Mutations in a minibinder against an L,D-TPase catalytic domain-containing protein from Nocardioidaceae

Target sequence: MSGTTSLPPDSGEGRRIVFSEGQQRVWLVDDAGKVVRTYLVSGSLTDNLFEGTYEVFSRSRHAIGIDDSGTMEYFVRFTHGTGGAAIGFHTIPVDDGKPVQTRAELGTPQSHGCIRQARRDAIALWDFAPVGTTVVVTA

Starting binder sequence: GIRKIKEGEYIAPLGDITIKAYRIKGFIILSIKHGDKEIDAEISPDSDVDLEQILRQIRKYLGIKEDPEEILRILREMIRLIREEYARLKQ

Co-folded model of the target and the binder:
């Protein structure tokens, strides 16, 4: 069970969020090194987020999508894409009352930069990740 | 009117809403608050953005009555001020 969703090797130390681009999966790791939550997500369709270590620098409880006409919640920003737009974690956006993807599609790339999450996972990450929290992006 | 809170951050009351804009990590956050509700939009400080489209979504979400042209004027001025400050800091 945990072996099929094991934390990637060389994913940093200490309290952190780990996002694997290849697995389309997030792990929340506490200060003891224990994975307290893991779940599938939908990241970028393009290669616009480099592997590396980042910090959460901004959060918005409710936000408007720039490239979409929809809204999202629990936006936790940790870097920029190559075009300068923020990249972060948030809920699956809702446009005109309709989610832009299904929850079943989580686990495959769907977005243009940000990392889309089921709402309960977005809330958990929000509660886990005040400004300053480490984010590690791996292959 | 528009008041500066600190470098790169501005606030303006208008009727029952509070309009705010601030720069962080190479983009501008626009925020409008009405009562207990608040919603943010991010924009690039250096590119054209359809503020009218963004404002339509904000007004729909918040259910506010304030004149959209006055809100736009305030937002454009805040963005201009933030861009001007950023250009000065890059020198």
């Amino acid at each position: 069970m945990s072996g099929t969703t094991s934390l990637p090797p060389d994913s940093g130390e200490g309290r952190r969020i780990v996002f694997s681009e290849g697995q389309q999966r997030v792990w929340l790791v506490d200060d003891a090194g224990k994975v307290v939550r893991t779940y599938l997500v939908s990241g970028s369709l393009t290669d616009n987020l480099f592997e590396g270590t980042y910090e959460v620098f901004s959060r918005s409880r409710h936000a408007i999508g720039i490239d979409d006409s929809g809204t999202m919640e629990y936006f936790v920003r940790f870097t920029h894409g190559t075009g300068g737009a923020a990249i972060g974690f948030h809920t699956i956006p809702v446009d005109d009352g309709k989610p832009v993807q299904t929850r079943a599609e989580l686990g495959t790339p769907q977005s243009h930069g940000c990392i889309r999450q089921a709402r309960r996972d977005a809330i958990a990450l929000w509660d886990f990740a005040p400004v300053g929290t480490t984010v590690v992006v791996t292959a | 009117g528009i008041r500066k809170i600190k470098e790169g951050e501005y606030i303006a009351p208008l009727g029952d809403i509070t309009i705010k804009a601030y720069r962080i990590k190479g983009f501008i956050i626009l925020s409008i608050k009405h009562g207990d509700k608040e919603i943010d939009a991010e924009i690039s400080p250096d590119s054209d953005v359809d503020l009218e489209q963004i404002l339509r979504q904000i007004r729909k979400y918040l259910g506010i009555k304030e004149d959209p042209e006055e809100i736009l004027r305030i937002l454009r001025e805040m963005i201009r001020l933030i861009r001007e400050e950023y250009a000065r800091l890059k020198q």

Binding was never measured, and all structures and outcomes described here are computed predictions.

1. Mutating the binder from A to L at position 41 and I to F at position 58 gave a poorer predicted binder. Both larger side chains still packed on target I64, and L41 also reached I66, but binder Y61 left target H62 for T71. The added bulk may have displaced Y61, though neither mutation was tested alone.

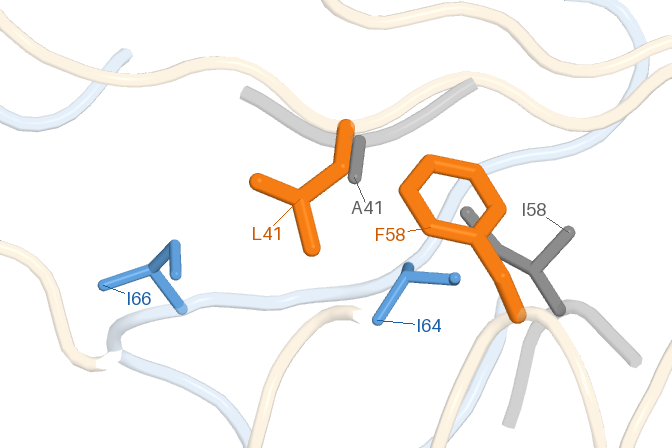
A to L at 41 and I to F at 58 beside target I64 and I66, with old side chains gray, new ones orange and target residues blue. Dashes in these pictures mark polar contacts in a single prediction; the text follows the consensus of the predictions, so the two can differ.

2. D to Y at position 40 was computed to be strongly unfavorable, leaving no reliable binding pose. Binder D40 had hydrogen-bonded to target S60 while its backbone paired with H62 and I64, joining a binder strand to a target strand. A bulky ring probably cannot replace a short carboxylate at this junction.

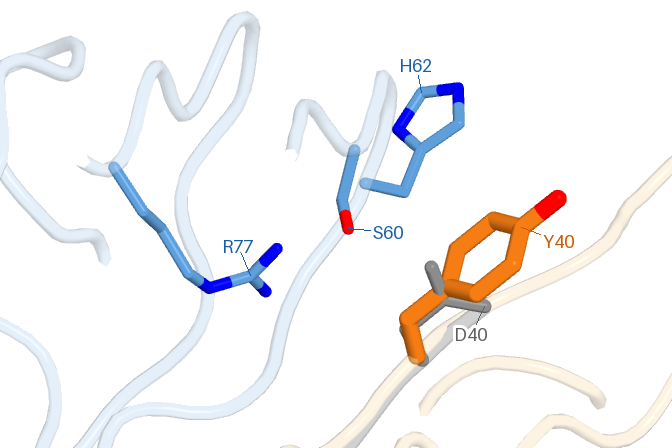
D to Y at 40, with target S60, H62 and R77.

3. The mutant with K to A at position 25, G to P at 26, E to R at 38 and Q to E at 53 was predicted to bind far worse. Binder residue 25 lost its packing on target F57, while P26 picked up H80. Residue 38 still only grazed target H62, and 53 stayed off the interface. The lost packing or a loop strained by proline could be responsible.

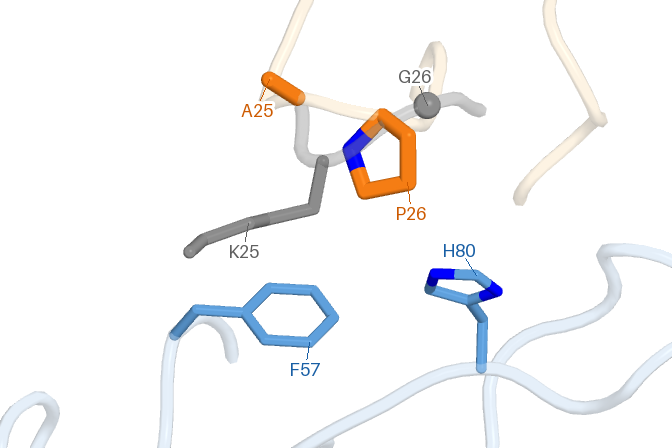
K to A at 25 and G to P at 26, with target F57 and H80.

4. Y to D at position 61 made a much poorer predicted binder. In the binder's helix, Y61 had packed on and hydrogen-bonded to target H62; aspartate did neither and merely brushed T71. Binder Q57 gained packing on T71, apparently little compensation for losing a ring against the histidine.

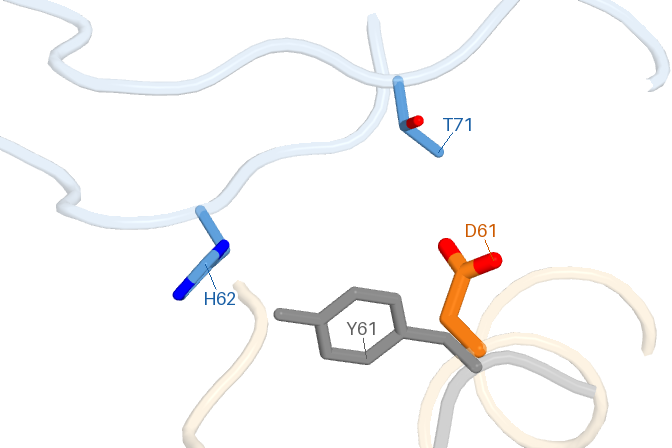
Y to D at 61, with target H62 and T71.

5. Combining Y to W at position 22, F to W at 27, E to V at 38 and A to G at 41 was computed to be very unfavorable. The complex could no longer be modelled with confidence. Binder F27 had rested on target F57, H80 and A86, and A41 on I64, whereas Y22 and E38 were peripheral. Tryptophan may have crowded the F27 site, or glycine loosened the pairing strand.

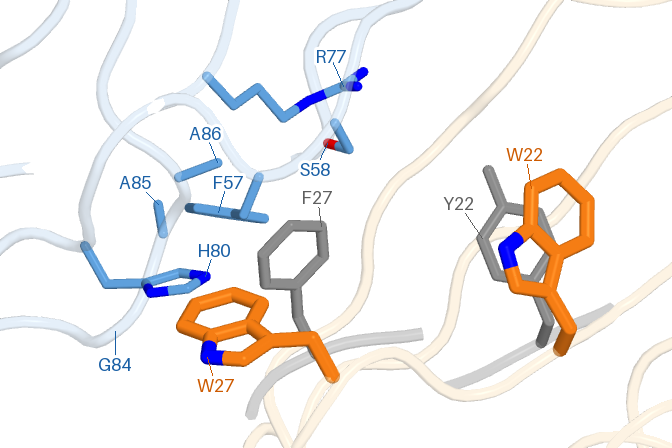
F to W at 27 and Y to W at 22, with target residues including F57, S58, H80 and A86.

6. With I to F at position 24, I to L at 29, D to V at 40 and Q to N at 57, the design was predicted to bind much worse. No dependable pose emerged. Binder I24 had packed on target F57 and Q57 on I64, while I29 hardly reached R77. Valine cannot make D40's side-chain hydrogen bond to target S60, a plausible cause that was not isolated.

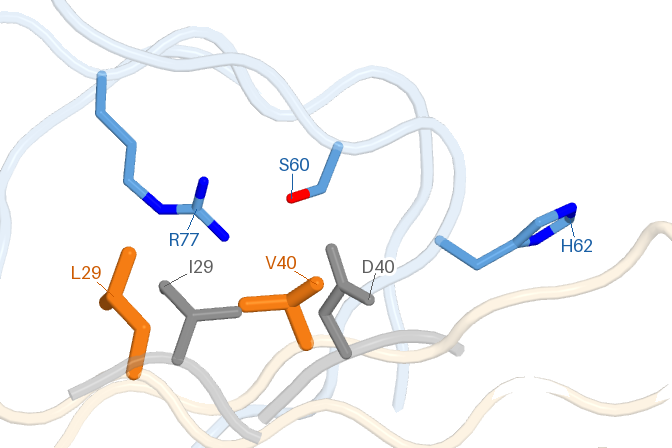
D to V at 40 and I to L at 29, with target S60, H62 and R77.

7. K to G at position 25 with Q to Y at 57 produced a far poorer predicted binder. Y57 kept target I64 and added G70, but G25 lost F57. Binder F27 also slipped off target A86, and binder E42 traded its salt bridge with R77 for a hydrogen bond to H80. As in mutant 3, shortening K25 accompanied a large loss, again alongside other changes.

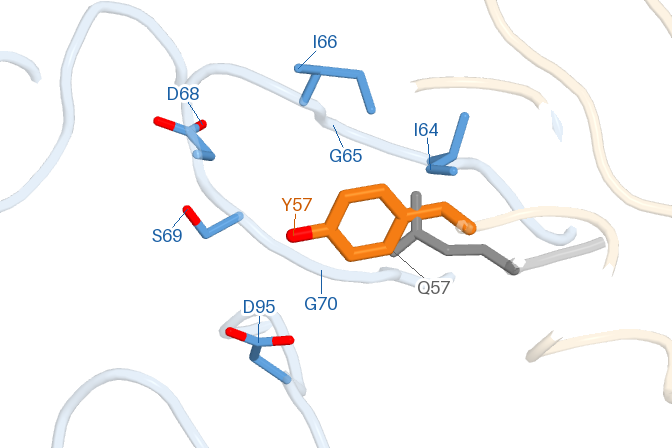
Q to Y at 57, with target residues including I64, I66 and G70.

8. I to K at position 29 was predicted to bind better, and this mutant replaced the start as the best design so far. Where the binder's isoleucine had only skimmed target R77, lysine hydrogen-bonded to S58, S60 and the backbone of R59. Binder E42 left target A86, gaining a hydrogen bond to S58 and packing on R77. A long donor seems to suit this polar strand well enough to offset the nearby positive charge of R77.

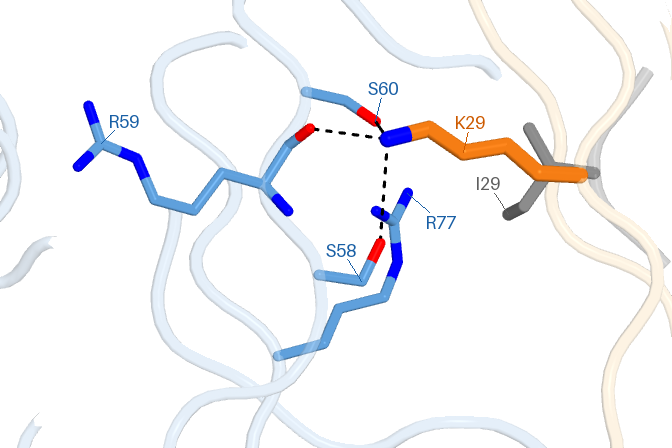
I to K at 29, with target S58, R59, S60 and R77.

9. Reversing that charge, K to E at position 29, was computed to be unfavorable. Glutamate kept a hydrogen bond to target S60 and formed a salt bridge with R77, but lost S58 and the R59 backbone; binder I24 also left S58. Donating hydrogen bonds to the strand apparently mattered more than complementing the arginine.

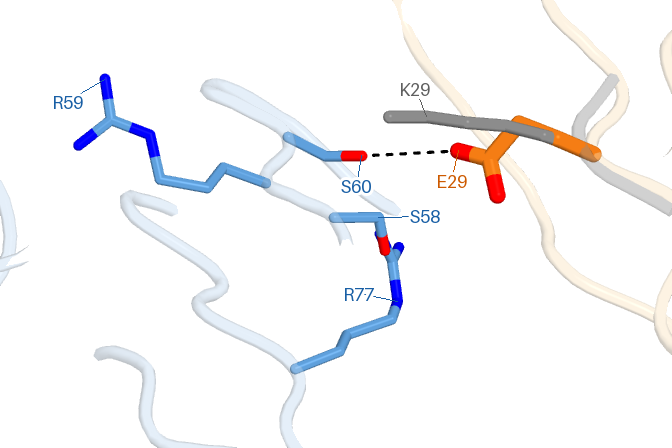
K to E at 29, with target S58, R59, S60 and R77.

10. A mutant carrying F to L at position 27, I to V at 39, D to N at 40 and I to F at 54 was a much poorer predicted binder. It found no convincing pose. Binder F27 had covered target H80, A85 and A86, I39 had lain along H62, A63 and I64, and I54 had met I66. Even a close mimic of D40 accompanied a lost pose, although the hydrophobic changes could equally be to blame.

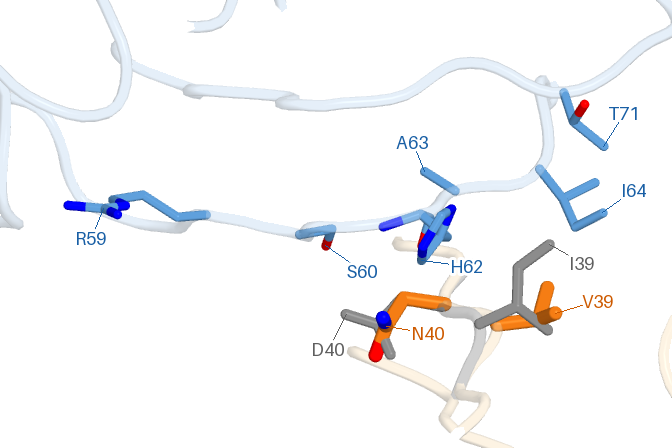
D to N at 40 and I to V at 39, overlaid on the earlier design's pose, with target residues including S60, H62, A63 and I64.

11. E to L at position 38, I to V at 39, E to I at 42 and S to Y at 44 were together computed to be highly unfavorable. L38 remained marginal, V39 kept the isoleucine's partners, and Y44 gained hydrogen bonds to the target backbone at G83, G84 and A85. I42 still packed on target R77 but lost the salt bridge and the bond to S58, which binder I24 also left. These contacts do not readily explain so large a drop.

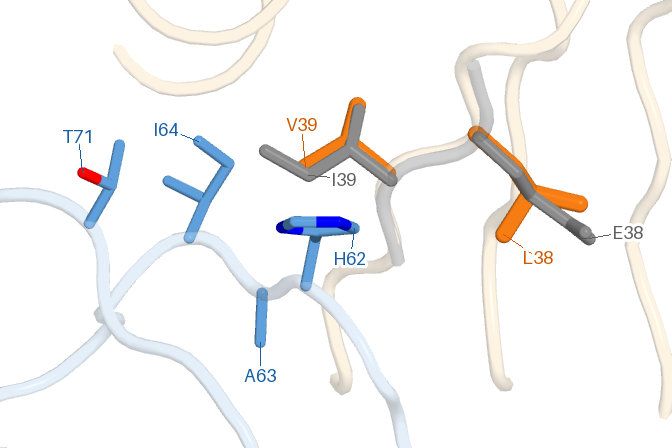
I to V at 39 and E to L at 38, with target H62, A63, I64 and T71.

12. After I to P at position 24, the design was predicted to bind worse. Binder I24 had packed on target F57 and S58, whereas proline made no lasting contact, and binder K29 lost its hydrogen bonds to S58 and S60. Lacking an amide hydrogen, proline may have distorted the binder strand as well as removing packing.

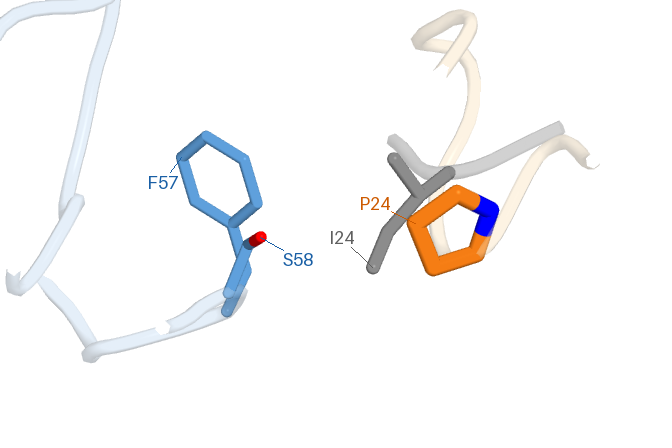
I to P at 24, with target F57 and S58.

13. K to Y at position 29, I to N at 39, Q to L at 57 and I to L at 58 yielded a poorer predicted binder. The pose shifted. Y29 packed on target R77 and kept the bond to S58, but lost R59 and S60. N39 exchanged packing on target A63 for a hydrogen bond to its backbone. Both leucines contacted target I64, with L57 gaining I66 but losing a hydrogen bond to the G70 backbone. Binder D40 gained a salt bridge with R77 but stopped packing on S60. The thinner network around S60 may have contributed.

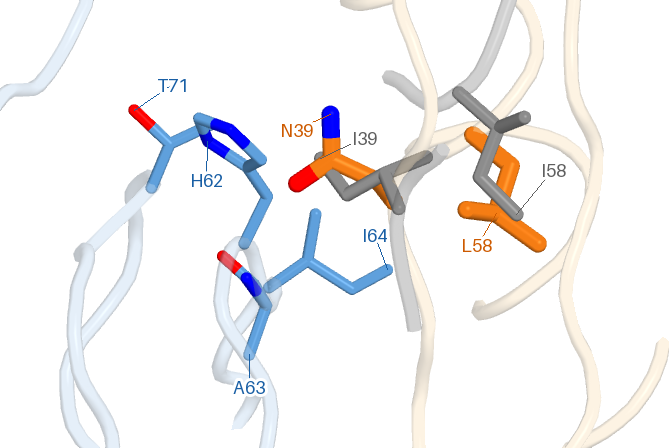
I to N at 39 and I to L at 58, with target H62, A63, I64 and T71.

14. E to Q at position 38 with E to V at 42 was computed to be favorable, and both were carried forward. Q38 stayed at the fringe of target H62. V42 packed on target R77 without the salt bridge or the bond to S58, while binder I24 lost S58 and K29 lost S60. The contacts do not explain the gain, though valine's preference for strands may have helped. Evidently the salt bridge was dispensable, so its loss alone is unlikely to explain mutant 11.

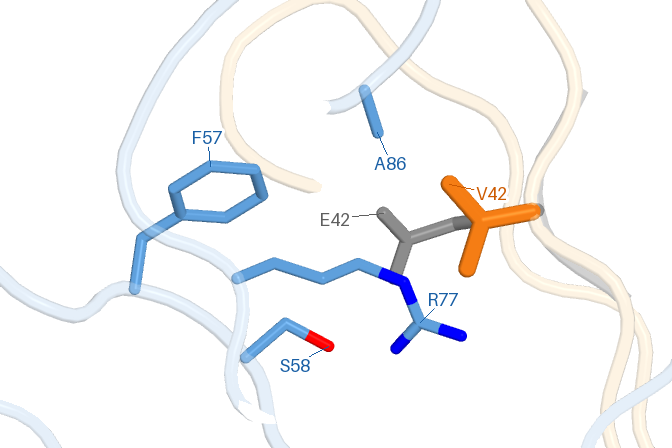
E to V at 42, with target F57, S58, R77 and A86.

15. Adding I to F at position 43, D to E at 46, D to P at 48 and Y to F at 61 gave a better predicted binder, which became the best design so far. F43 packed on target I66 as isoleucine had, and binder loop residues 46 and 48 stayed clear of the target. F61 kept the packing on target H62 without the hydrogen bond. No single mutation can take the credit, but comparison with mutant 4 suggests that the ring at 61 mattered more than its hydroxyl.

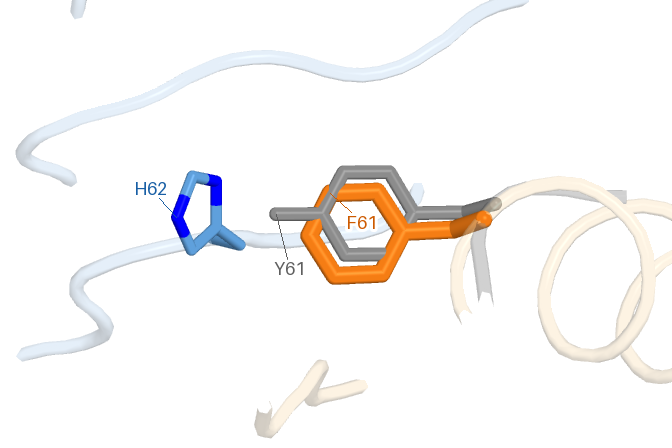
Y to F at 61, with target H62.

16. Q to R at position 57 was computed to be about neutral and was not kept. Arginine still packed on target I64, replacing the hydrogen bond to the G70 backbone with a salt bridge to D95, seemingly an even trade.

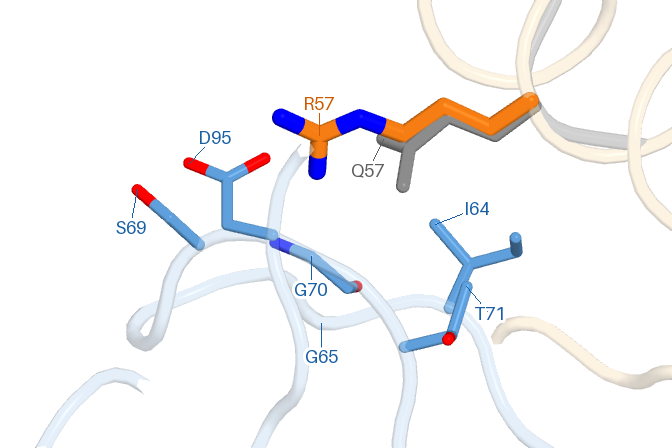
Q to R at 57, with target residues including I64, G70 and D95.

The best design overall was mutant 15, which combined K29, Q38, V42, F43, E46, P48 and F61. It was predicted to bind far better than the start, with a confidently modelled interface.

Final binder sequence: GIRKIKEGEYIAPLGDITIKAYRIKGFIKLSIKHGDKQIDAVFSPESPVDLEQILRQIRKFLGIKEDPEEILRILREMIRLIREEYARLKQ

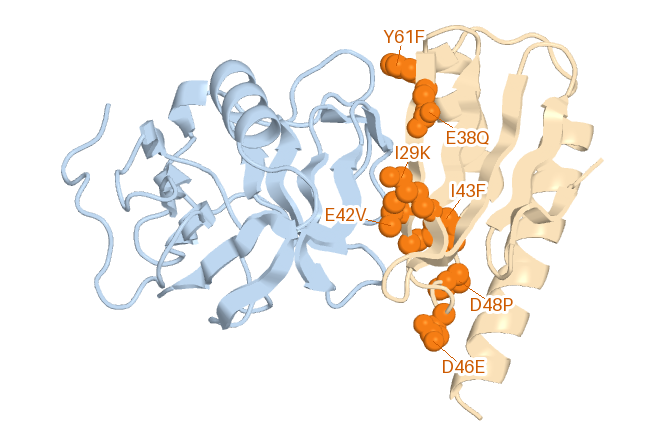
The final complex, with the target pale blue, the binder pale orange and side chains that differ from the start as orange spheres.

The predictions favor a binder strand paired with target H62 and I64, with aspartate at 40 hydrogen-bonding to S60. Beside it, they favor lysine at 29 donating to target S58 and the R59 backbone, while a small hydrophobic residue at 42 suffices against R77. Nonpolar packing surrounds this polar center: binder I24, K25 and F27 cover target F57, with F27 extending to H80, A85 and A86; I39 and I58 meet I64; F43 meets I66; and an aromatic ring at 61 rests on H62. At the edges, binder S44 bonds to the target G84 backbone, K60 pairs with D96, and position 57 accepts glutamine or arginine.

The predictions argue most directly against tyrosine at 40, aspartate at 61, glutamate in place of lysine at 29 and proline at 24. Shortening K25 or replacing F27 or I39 also looks risky, though these changes were only seen in combinations. Extra contacts or salt bridges were not in themselves signs of better predicted binding.